User: The target is a DUF6058 family natural product biosynthesis protein from Lysobacter, possibly a single domain: MVERYLRERFLDAPAFAARCGIDEPTLSRLIASGLAPGASYEVDDAGTMRSLVFGAVPSPGAPMGQWFNPSMAPWVARGHDSLAAHDGDVAVAAASLQARFREGYRVALQAVHAEEGSIPGFADAQGRFDDAAFDTQFPSLWQHLLAGTYGLCVAHPLDEAHIAAKETVQARLTQLTDNGSRRDFSDAERTAVRGLIARYQAVSMPFSPAEYHRSSRKRLVDDLLPHVTTPDTRSQ

The starting design is this 79-residue minibinder: MSLRNMRRKLKELSKKFRGYLGFSYAEEMIYNFMEEVEDVDDEEEIDELLEDYKKRLYRLYGGDPELYDRLMELLELVE

Here is the predicted structure of the unmutated complex.
Amino acid sequence: MVERYLRERFLDAPAFAARCGIDEPTLSRLIASGLAPGASYEVDDAGTMRSLVFGAVPSPGAPMGQWFNPSMAPWVARGHDSLAAHDGDVAVAAASLQARFREGYRVALQAVHAEEGSIPGFADAQGRFDDAAFDTQFPSLWQHLLAGTYGLCVAHPLDEAHIAAKETVQARLTQLTDNGSRRDFSDAERTAVRGLIARYQAVSMPFSPAEYHRSSRKRLVDDLLPHVTTPDTRSQ
Amino acid sequence: MSLRNMRRKLKELSKKFRGYLGFSYAEEMIYNFMEEVEDVDDEEEIDELLEDYKKRLYRLYGGDPELYDRLMELLELVE
Repeated sequence: MVERYLRERFLDAPAFAARCGIDEPTLSRLIASGLAPGASYEVDDAGTMRSLVFGAVPSPGAPMGQWFNPSMAPWVARGHDSLAAHDGDVAVAAASLQARFREGYRVALQAVHAEEGSIPGFADAQGRFDDAAFDTQFPSLWQHLLAGTYGLCVAHPLDEAHIAAKETVQARLTQLTDNGSRRDFSDAERTAVRGLIARYQAVSMPFSPAEYHRSSRKRLVDDLLPHVTTPDTRSQ
Repeated sequence: MSLRNMRRKLKELSKKFRGYLGFSYAEEMIYNFMEEVEDVDDEEEIDELLEDYKKRLYRLYGGDPELYDRLMELLELVE
């Protein structure tokens, strides 16, 4: 169960390094230096799987190693290129990489704002994108990237736009449903929530069976669906 | 009871921080912490869970001292 999820959705460290076109020692060095995102899961020799969001889960038969979302390979390439561009100066390379992510993610969120309307927490009193709110939040967003959290939770975290699509869909769904706890919705709200659930499912990881009971997928999809599905043929 | 108080404080914190992208990770982690503590009556095991969650939340939010400190205040309610 967990083994299938890891093998279907992730690569172990040797395979992920190969996907990135580098060797394992180089991958390890980039991660330790804060120049590439870390693994989303670690499985120890006792078969315990660990992630930052879900913690330790007992996973008998799970393959030992570090497990990476294959779509995180572009982020490793960015870190590798930044280090080379700055002659191996880790501090300068990391600062350059962070500045690139800061600007790229700001642009991605602005695009969501322009196309879909204001994002919860990122609109000023005039409904414009709130750059100051972005700057306040950015340190945590950078930590989430480096910690491997986007590889854990986003289906295809290829770039800032893919991450923004998943994170903003989840933010909208969370706001509208009070983090999945609402049970009564108007007809207009039911339509909006169903649309957000469909988008959430398309851009988010499904998570392993061992994590499911702790997951936003259970809370924001499966537990909500009965309350936002139109049951007119059943209740009328 | 400390879990009831923790739920109330989390709701208050959510009003301030729910507009932060990625705050939902903290909410999920705190809900999971409360669920795990509820199943445990050994003080040493509770202390181990507390330390585990503090370390993991630091990895995600340590760059935002205001948010991190508020999350730590929440966890300490488990006493």

Where does it sit?

Model: Its loop around L21 lies against target L109, F122 and Q137. Helix 2 runs past target E167, Q170 and R214, while helix 3 meets target L52, V53, Q143 and H144. Every structure and binding outcome here is computed, not measured.

User: Does the binder attach better after mutations G19L and E35Y?

Model: No, it is predicted to attach far less well. In the loop, L19 loses glycine's backbone hydrogen bond to target Q137, while Y35 in helix 2 rests against target R214. The loop may not accommodate leucine, but either mutation could be responsible.

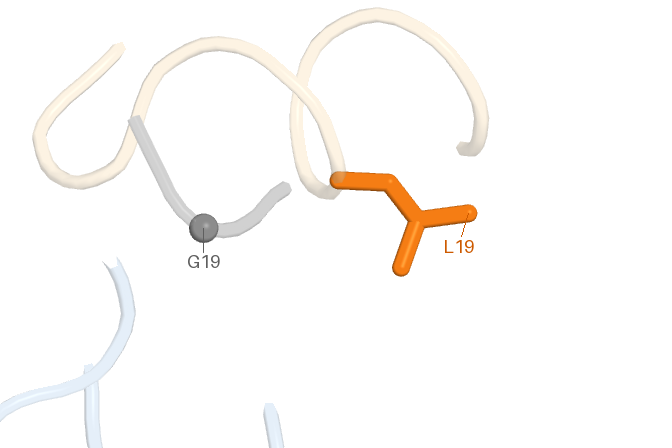
G19L, with the old binder overlaid on the new pose: old side chain gray, new orange, and no target residue (otherwise blue) near enough to draw. The close-ups each come from a single predicted structure, whose polar contacts are dashed; the discussion ignores those that don't recur across predictions.

User: What's the binding outcome of G22A with E27M?

Model: No meaningful shift is predicted. Loop position 22 only grazes target H144 and its surroundings either way, and methionine at 27 brushes target N179 as glutamate does. The starting design remains the baseline.

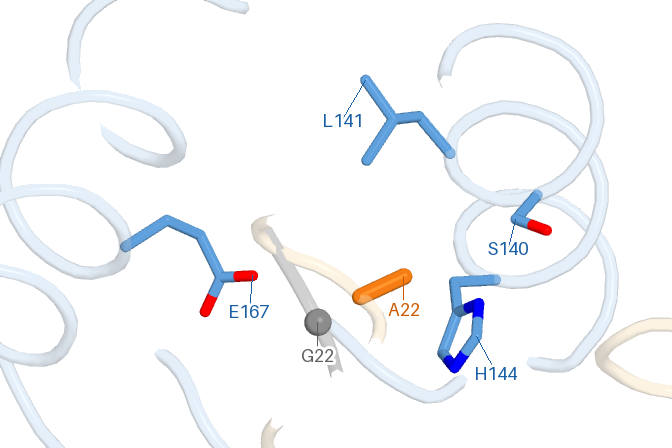
G22A beside target S140, L141, H144 and E167.

User: Do Y20D and R59I leave affinity intact?

Model: Yes, predicted affinity is intact. D20 stays against target Q137 and adds a hydrogen bond to it. In helix 3, I59 loses a backbone bond to target Q143 but still leans on target L52, a nonpolar contact that suits isoleucine.

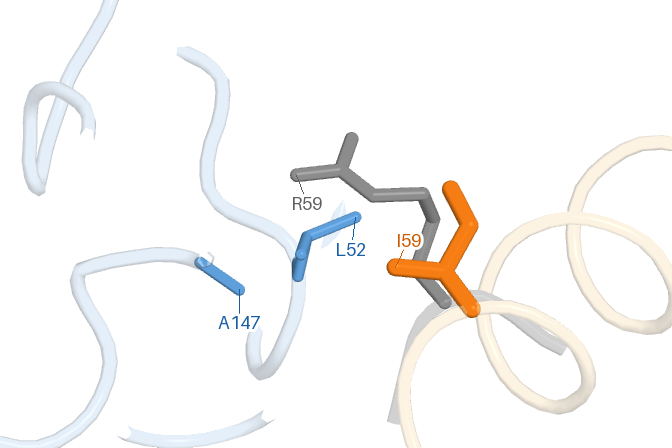
R59I with target L52 and A147.

User: Predict the consequence of E36Q and G62K for target engagement.

Model: Probably no change. Q36 trades a salt bridge with target R214 for simple contact, and K62 does the same with a backbone bond to target Q143. Neighbouring backbone bonds to that glutamine also disappear, so they seem dispensable.

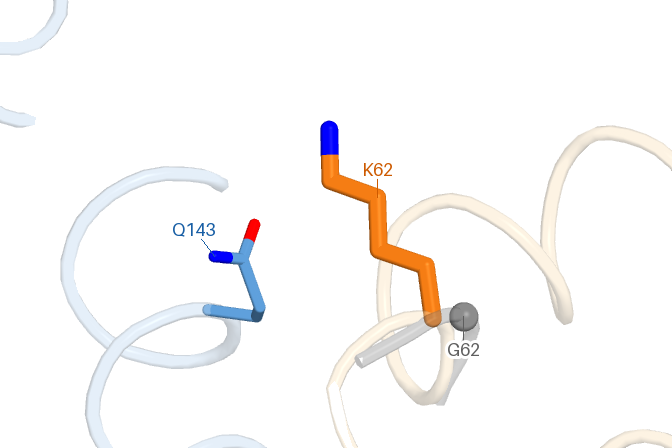
G62K next to target Q143.

User: Do G19V and Y31R reduce affinity?

Model: No, modelled affinity seems steady. V19 gives up the bond to target Q137 but settles against target P120 and G121, so losing that bond cannot alone explain the G19L candidate. R31 replaces a tyrosine with no stable contact and nears the like-charged target R219, with no evident net cost.

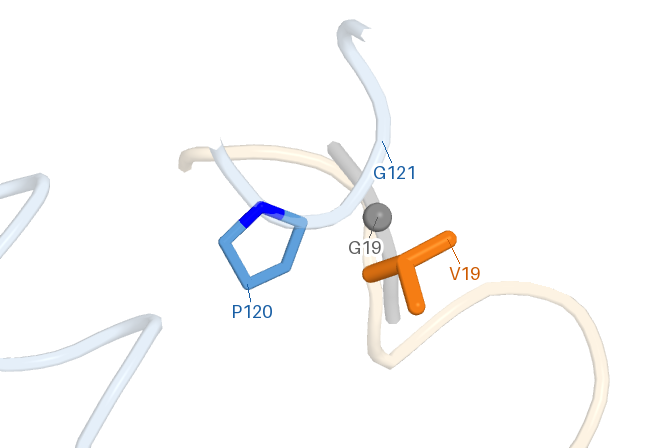
G19V alongside target P120 and G121.

User: Does the binder attach better with L21E and E28K?

Model: No, it is expected to attach less well, and its pose changes. E21 leaves leucine's place against target L109, F122 and E167 for target F54, S215 and S216. K28 loses glutamate's salt bridge with target R219. A charge in a largely greasy pocket and a lysine near arginines are both plausible causes.

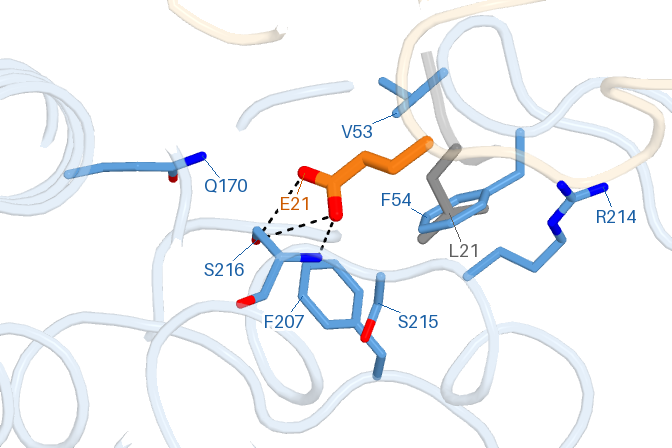
L21E, with the old binder overlaid on the new pose, among target V53, F54, Q170, F207 and R214 to S216.

User: What's the outcome of Y20E plus L60N?

Model: A large predicted reduction. E20 only skims target Q137, where tyrosine sits closely. In helix 3, N60 still touches target L52 but replaces leucine's packing against target H144 with a hydrogen bond. Since position 20 tolerates aspartate in another candidate, lost nonpolar surface at 60 is the likelier cause.

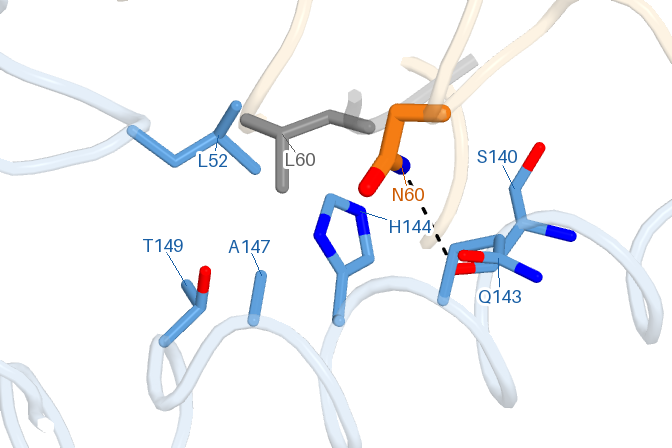
L60N amid target L52, S140, Q143, H144, A147 and T149.

User: Is affinity intact after E28I and D64Y?

Model: Predicted affinity actually increases. I28 gives up the salt bridge with target R219 and nestles against target V53 and F54, a hydrophobic patch suited to its branched side chain. Y64 lies on target T136 and Q137, where aspartate makes little contact, and binder E35 gains a salt bridge with target R214. Either mutation may contribute, and both enter the baseline.

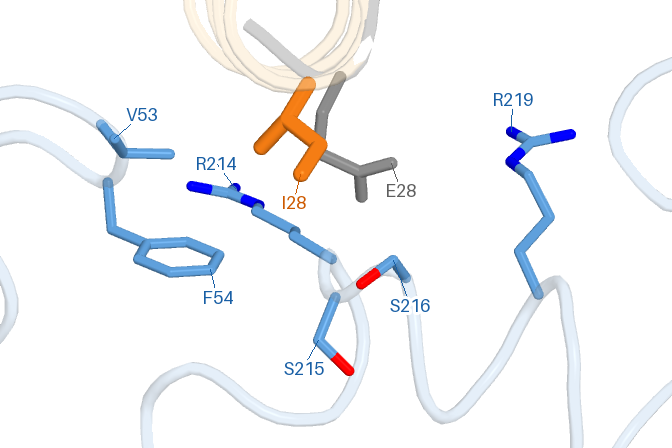
E28I with target V53, F54, R214, S215, S216 and R219.

User: What do E27D and R56Q do to engagement?

Model: Probably much weaker engagement. In the new baseline, E27 hydrogen-bonds to target N179, which the shorter aspartate fails to do. Q56 still touches target L52 but loses arginine's bonds to the backbone of target L52 and V53. Both losses may reflect shorter reach.

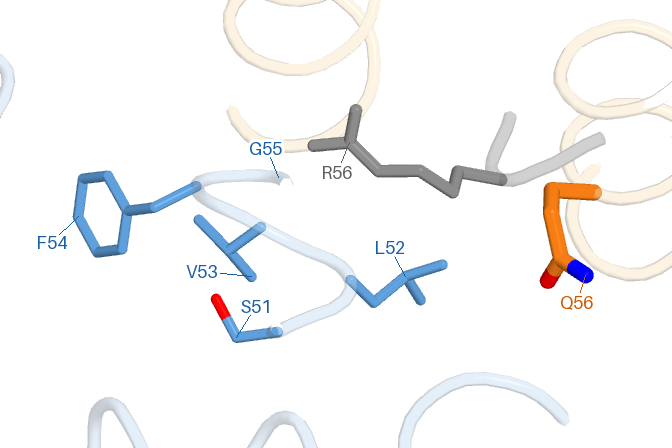
R56Q beside the target loop from S51 to G55.

User: Do Y58E and R59I lower affinity?

Model: No, computed affinity seems steady. Position 58 hardly meets target Q143 with either residue. I59 keeps both the contact with target L52 and the backbone bond to target Q143, again suggesting that arginine is unnecessary here.

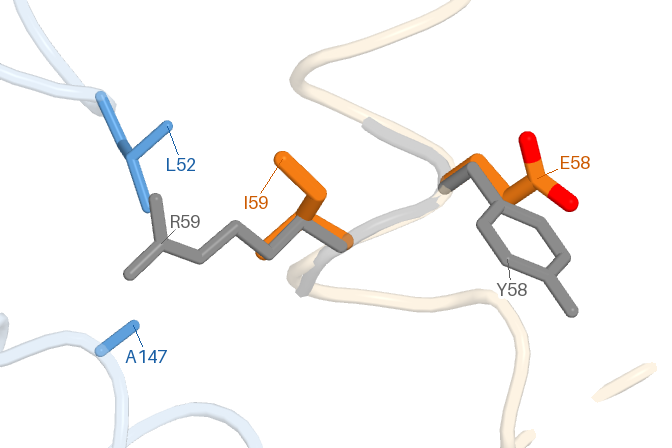
R59I and Y58E, with target L52 and A147.

User: Is attachment better with S24Y and G62H?

Model: No, it is predicted to be about as before. Y24 extends serine's hydrogen bonding from target Q170 to target K166 and E167, but binder Y25 loses its own bond to that lysine. H62 swaps a backbone bond to target Q143 for packing. Gains and losses may cancel.

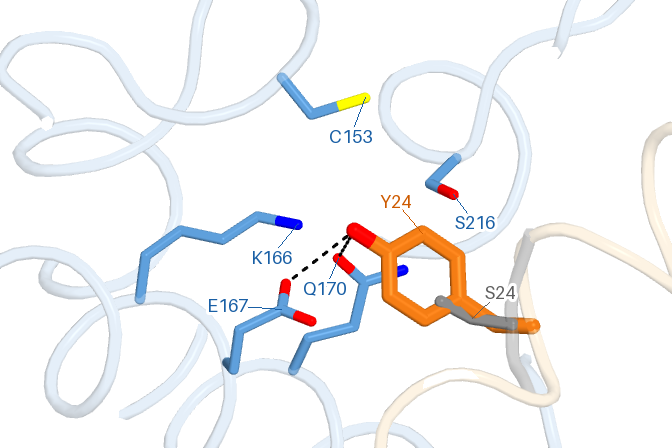
S24Y near target C153, K166, E167, Q170 and S216.

User: What's the binding outcome of R18K and E35D?

Model: No meaningful shift is expected. K18 loses arginine's contact with target T174 and salt bridge with target D178, suggesting that neither is essential. D35 keeps the negative charge and still pairs with target R214.

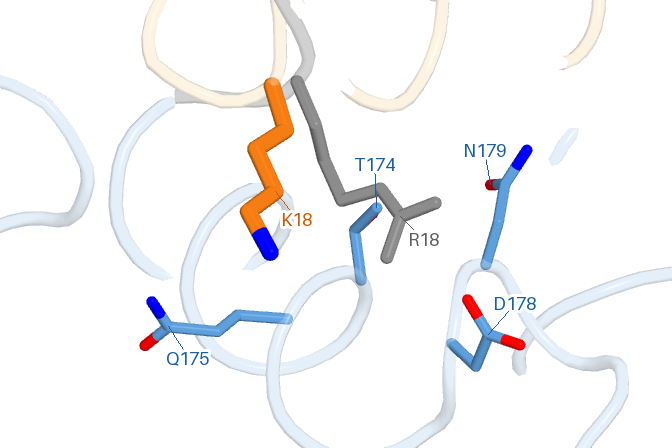
R18K with target T174, Q175, D178 and N179.

User: Do E27Q and L60Q preserve affinity?

Model: No, predicted affinity drops sharply. Q27 retains the hydrogen bond to target N179. Q60 still contacts target L52 and H144 and hydrogen-bonds to the histidine, but loses a backbone bond to target S140. Together with L60N, this suggests that a polar amide is a poor substitute for leucine here, though neither is tested alone.

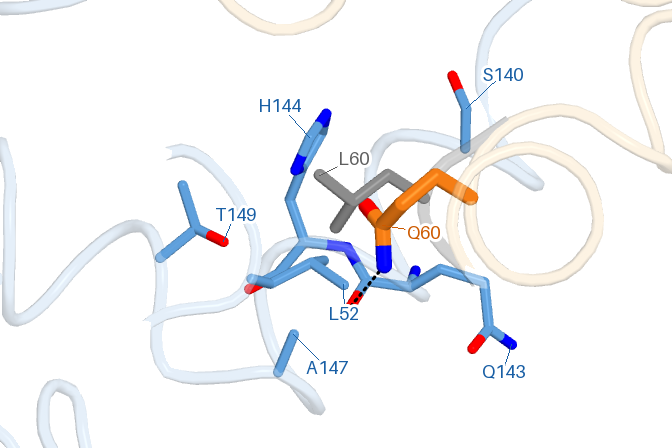
L60Q amid target L52, S140, Q143, H144, A147 and T149.

User: Predict the effect of R18H and E36T on engagement.

Model: Probably no change. H18 replaces the salt bridge to target D178 with packing and bonds to the backbone of target T174 and N179. T36 has no lasting contact, but the baseline's glutamate only grazes target R214, leaving little to lose.

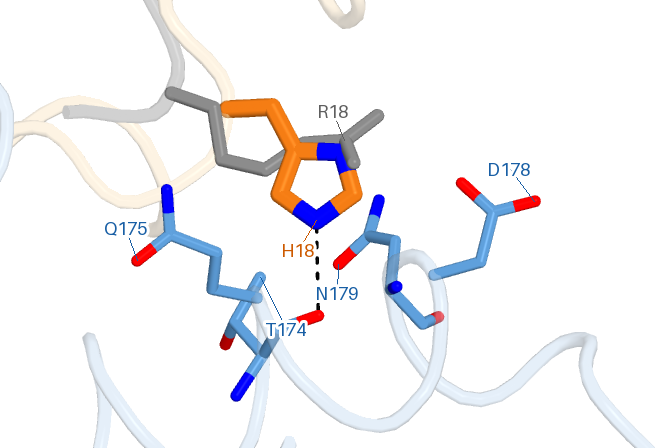
R18H with target T174, Q175, D178 and N179.

User: Do L60F and Y64A reduce affinity?

Model: No, modelled affinity seems to increase. F60 keeps leucine's packing against target L52 and H144 and also reaches target V53, Q143, A147 and T149. A64 gives up tyrosine's contacts with target T136 and Q137. The aromatic ring probably fills its pocket better, although the pair cannot be separated. Both mutations join the baseline.

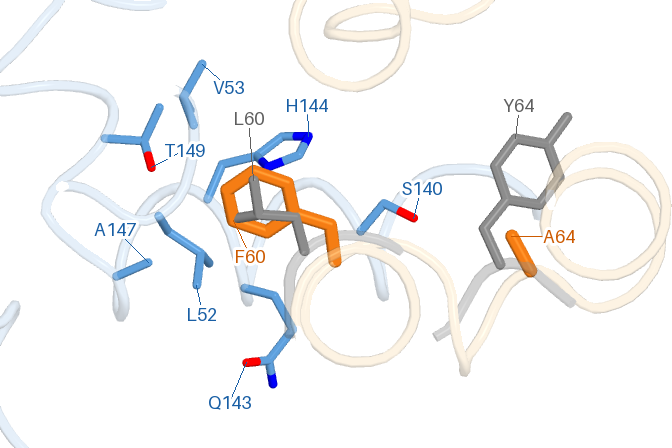
L60F and Y64A, with target L52, V53, S140, Q143, H144, A147 and T149.

User: Does the binder attach better after S24N and E27L?

Model: No, it is predicted to attach less well. N24 loses serine's hydrogen bond to target Q170, and L27 loses glutamate's to target N179, as does binder S14. Shedding these polar links may explain the decline, though E27M is tolerated in the starting design, where that glutamate has no such bond.

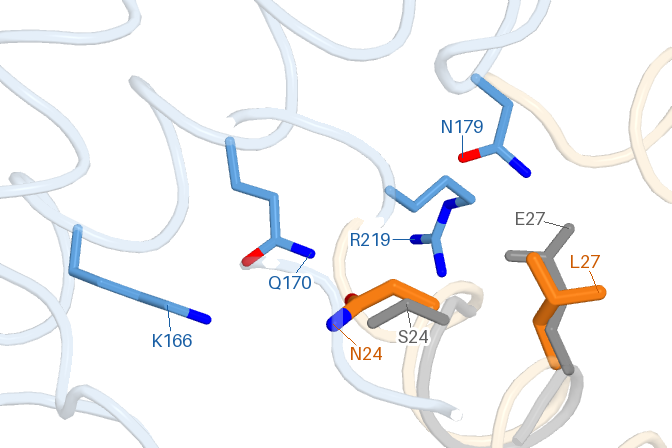
S24N and E27L, with target K166, Q170, N179 and R219.

User: Which design is best overall?

Model: The best predicted binder differs from the start by E28I, L60F and D64A, and its interface is modelled with confidence: MSLRNMRRKLKELSKKFRGYLGFSYAEIMIYNFMEEVEDVDDEEEIDELLEDYKKRLYRFYGGAPELYDRLMELLELVE

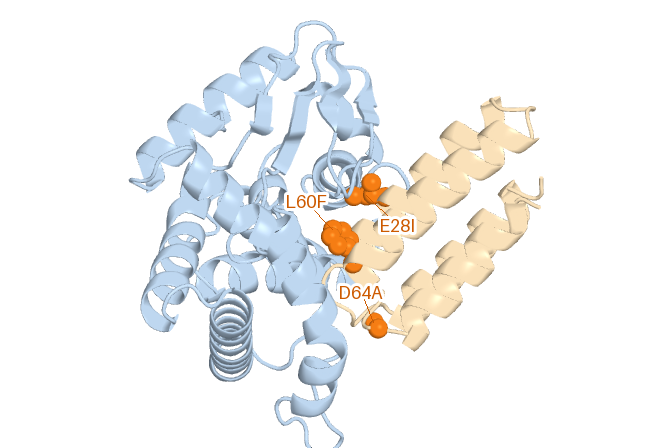
The final complex, with the target pale blue, the binder pale orange and side chains that differ from the start as orange spheres.

User: What does this target want from a binder?

Model: The predictions favor a hydrophobic core: an aromatic at binder position 60 between target L52 and H144, isoleucine at 28 against target V53 and F54, and leucine at 21 against target L109 and F122. Binder Y25 also packs against target H144, T149 and C153, but is never varied.

Around that core, they favor keeping R56 for the backbone of target L52 and V53, a hydrogen-bond partner at 24 for target Q170, and glutamate at 27 for target N179. Binder positions 18, 36, 58, 59 and 62 look tolerant, and 64 seems not to need bulk.

Since mutations come in pairs, these assignments are inferences. The predictions argue most against polar amides at 60, shortening 27 and 56 together, and combining G19L with E35Y, and also against pairing glutamate at 21 with lysine at 28.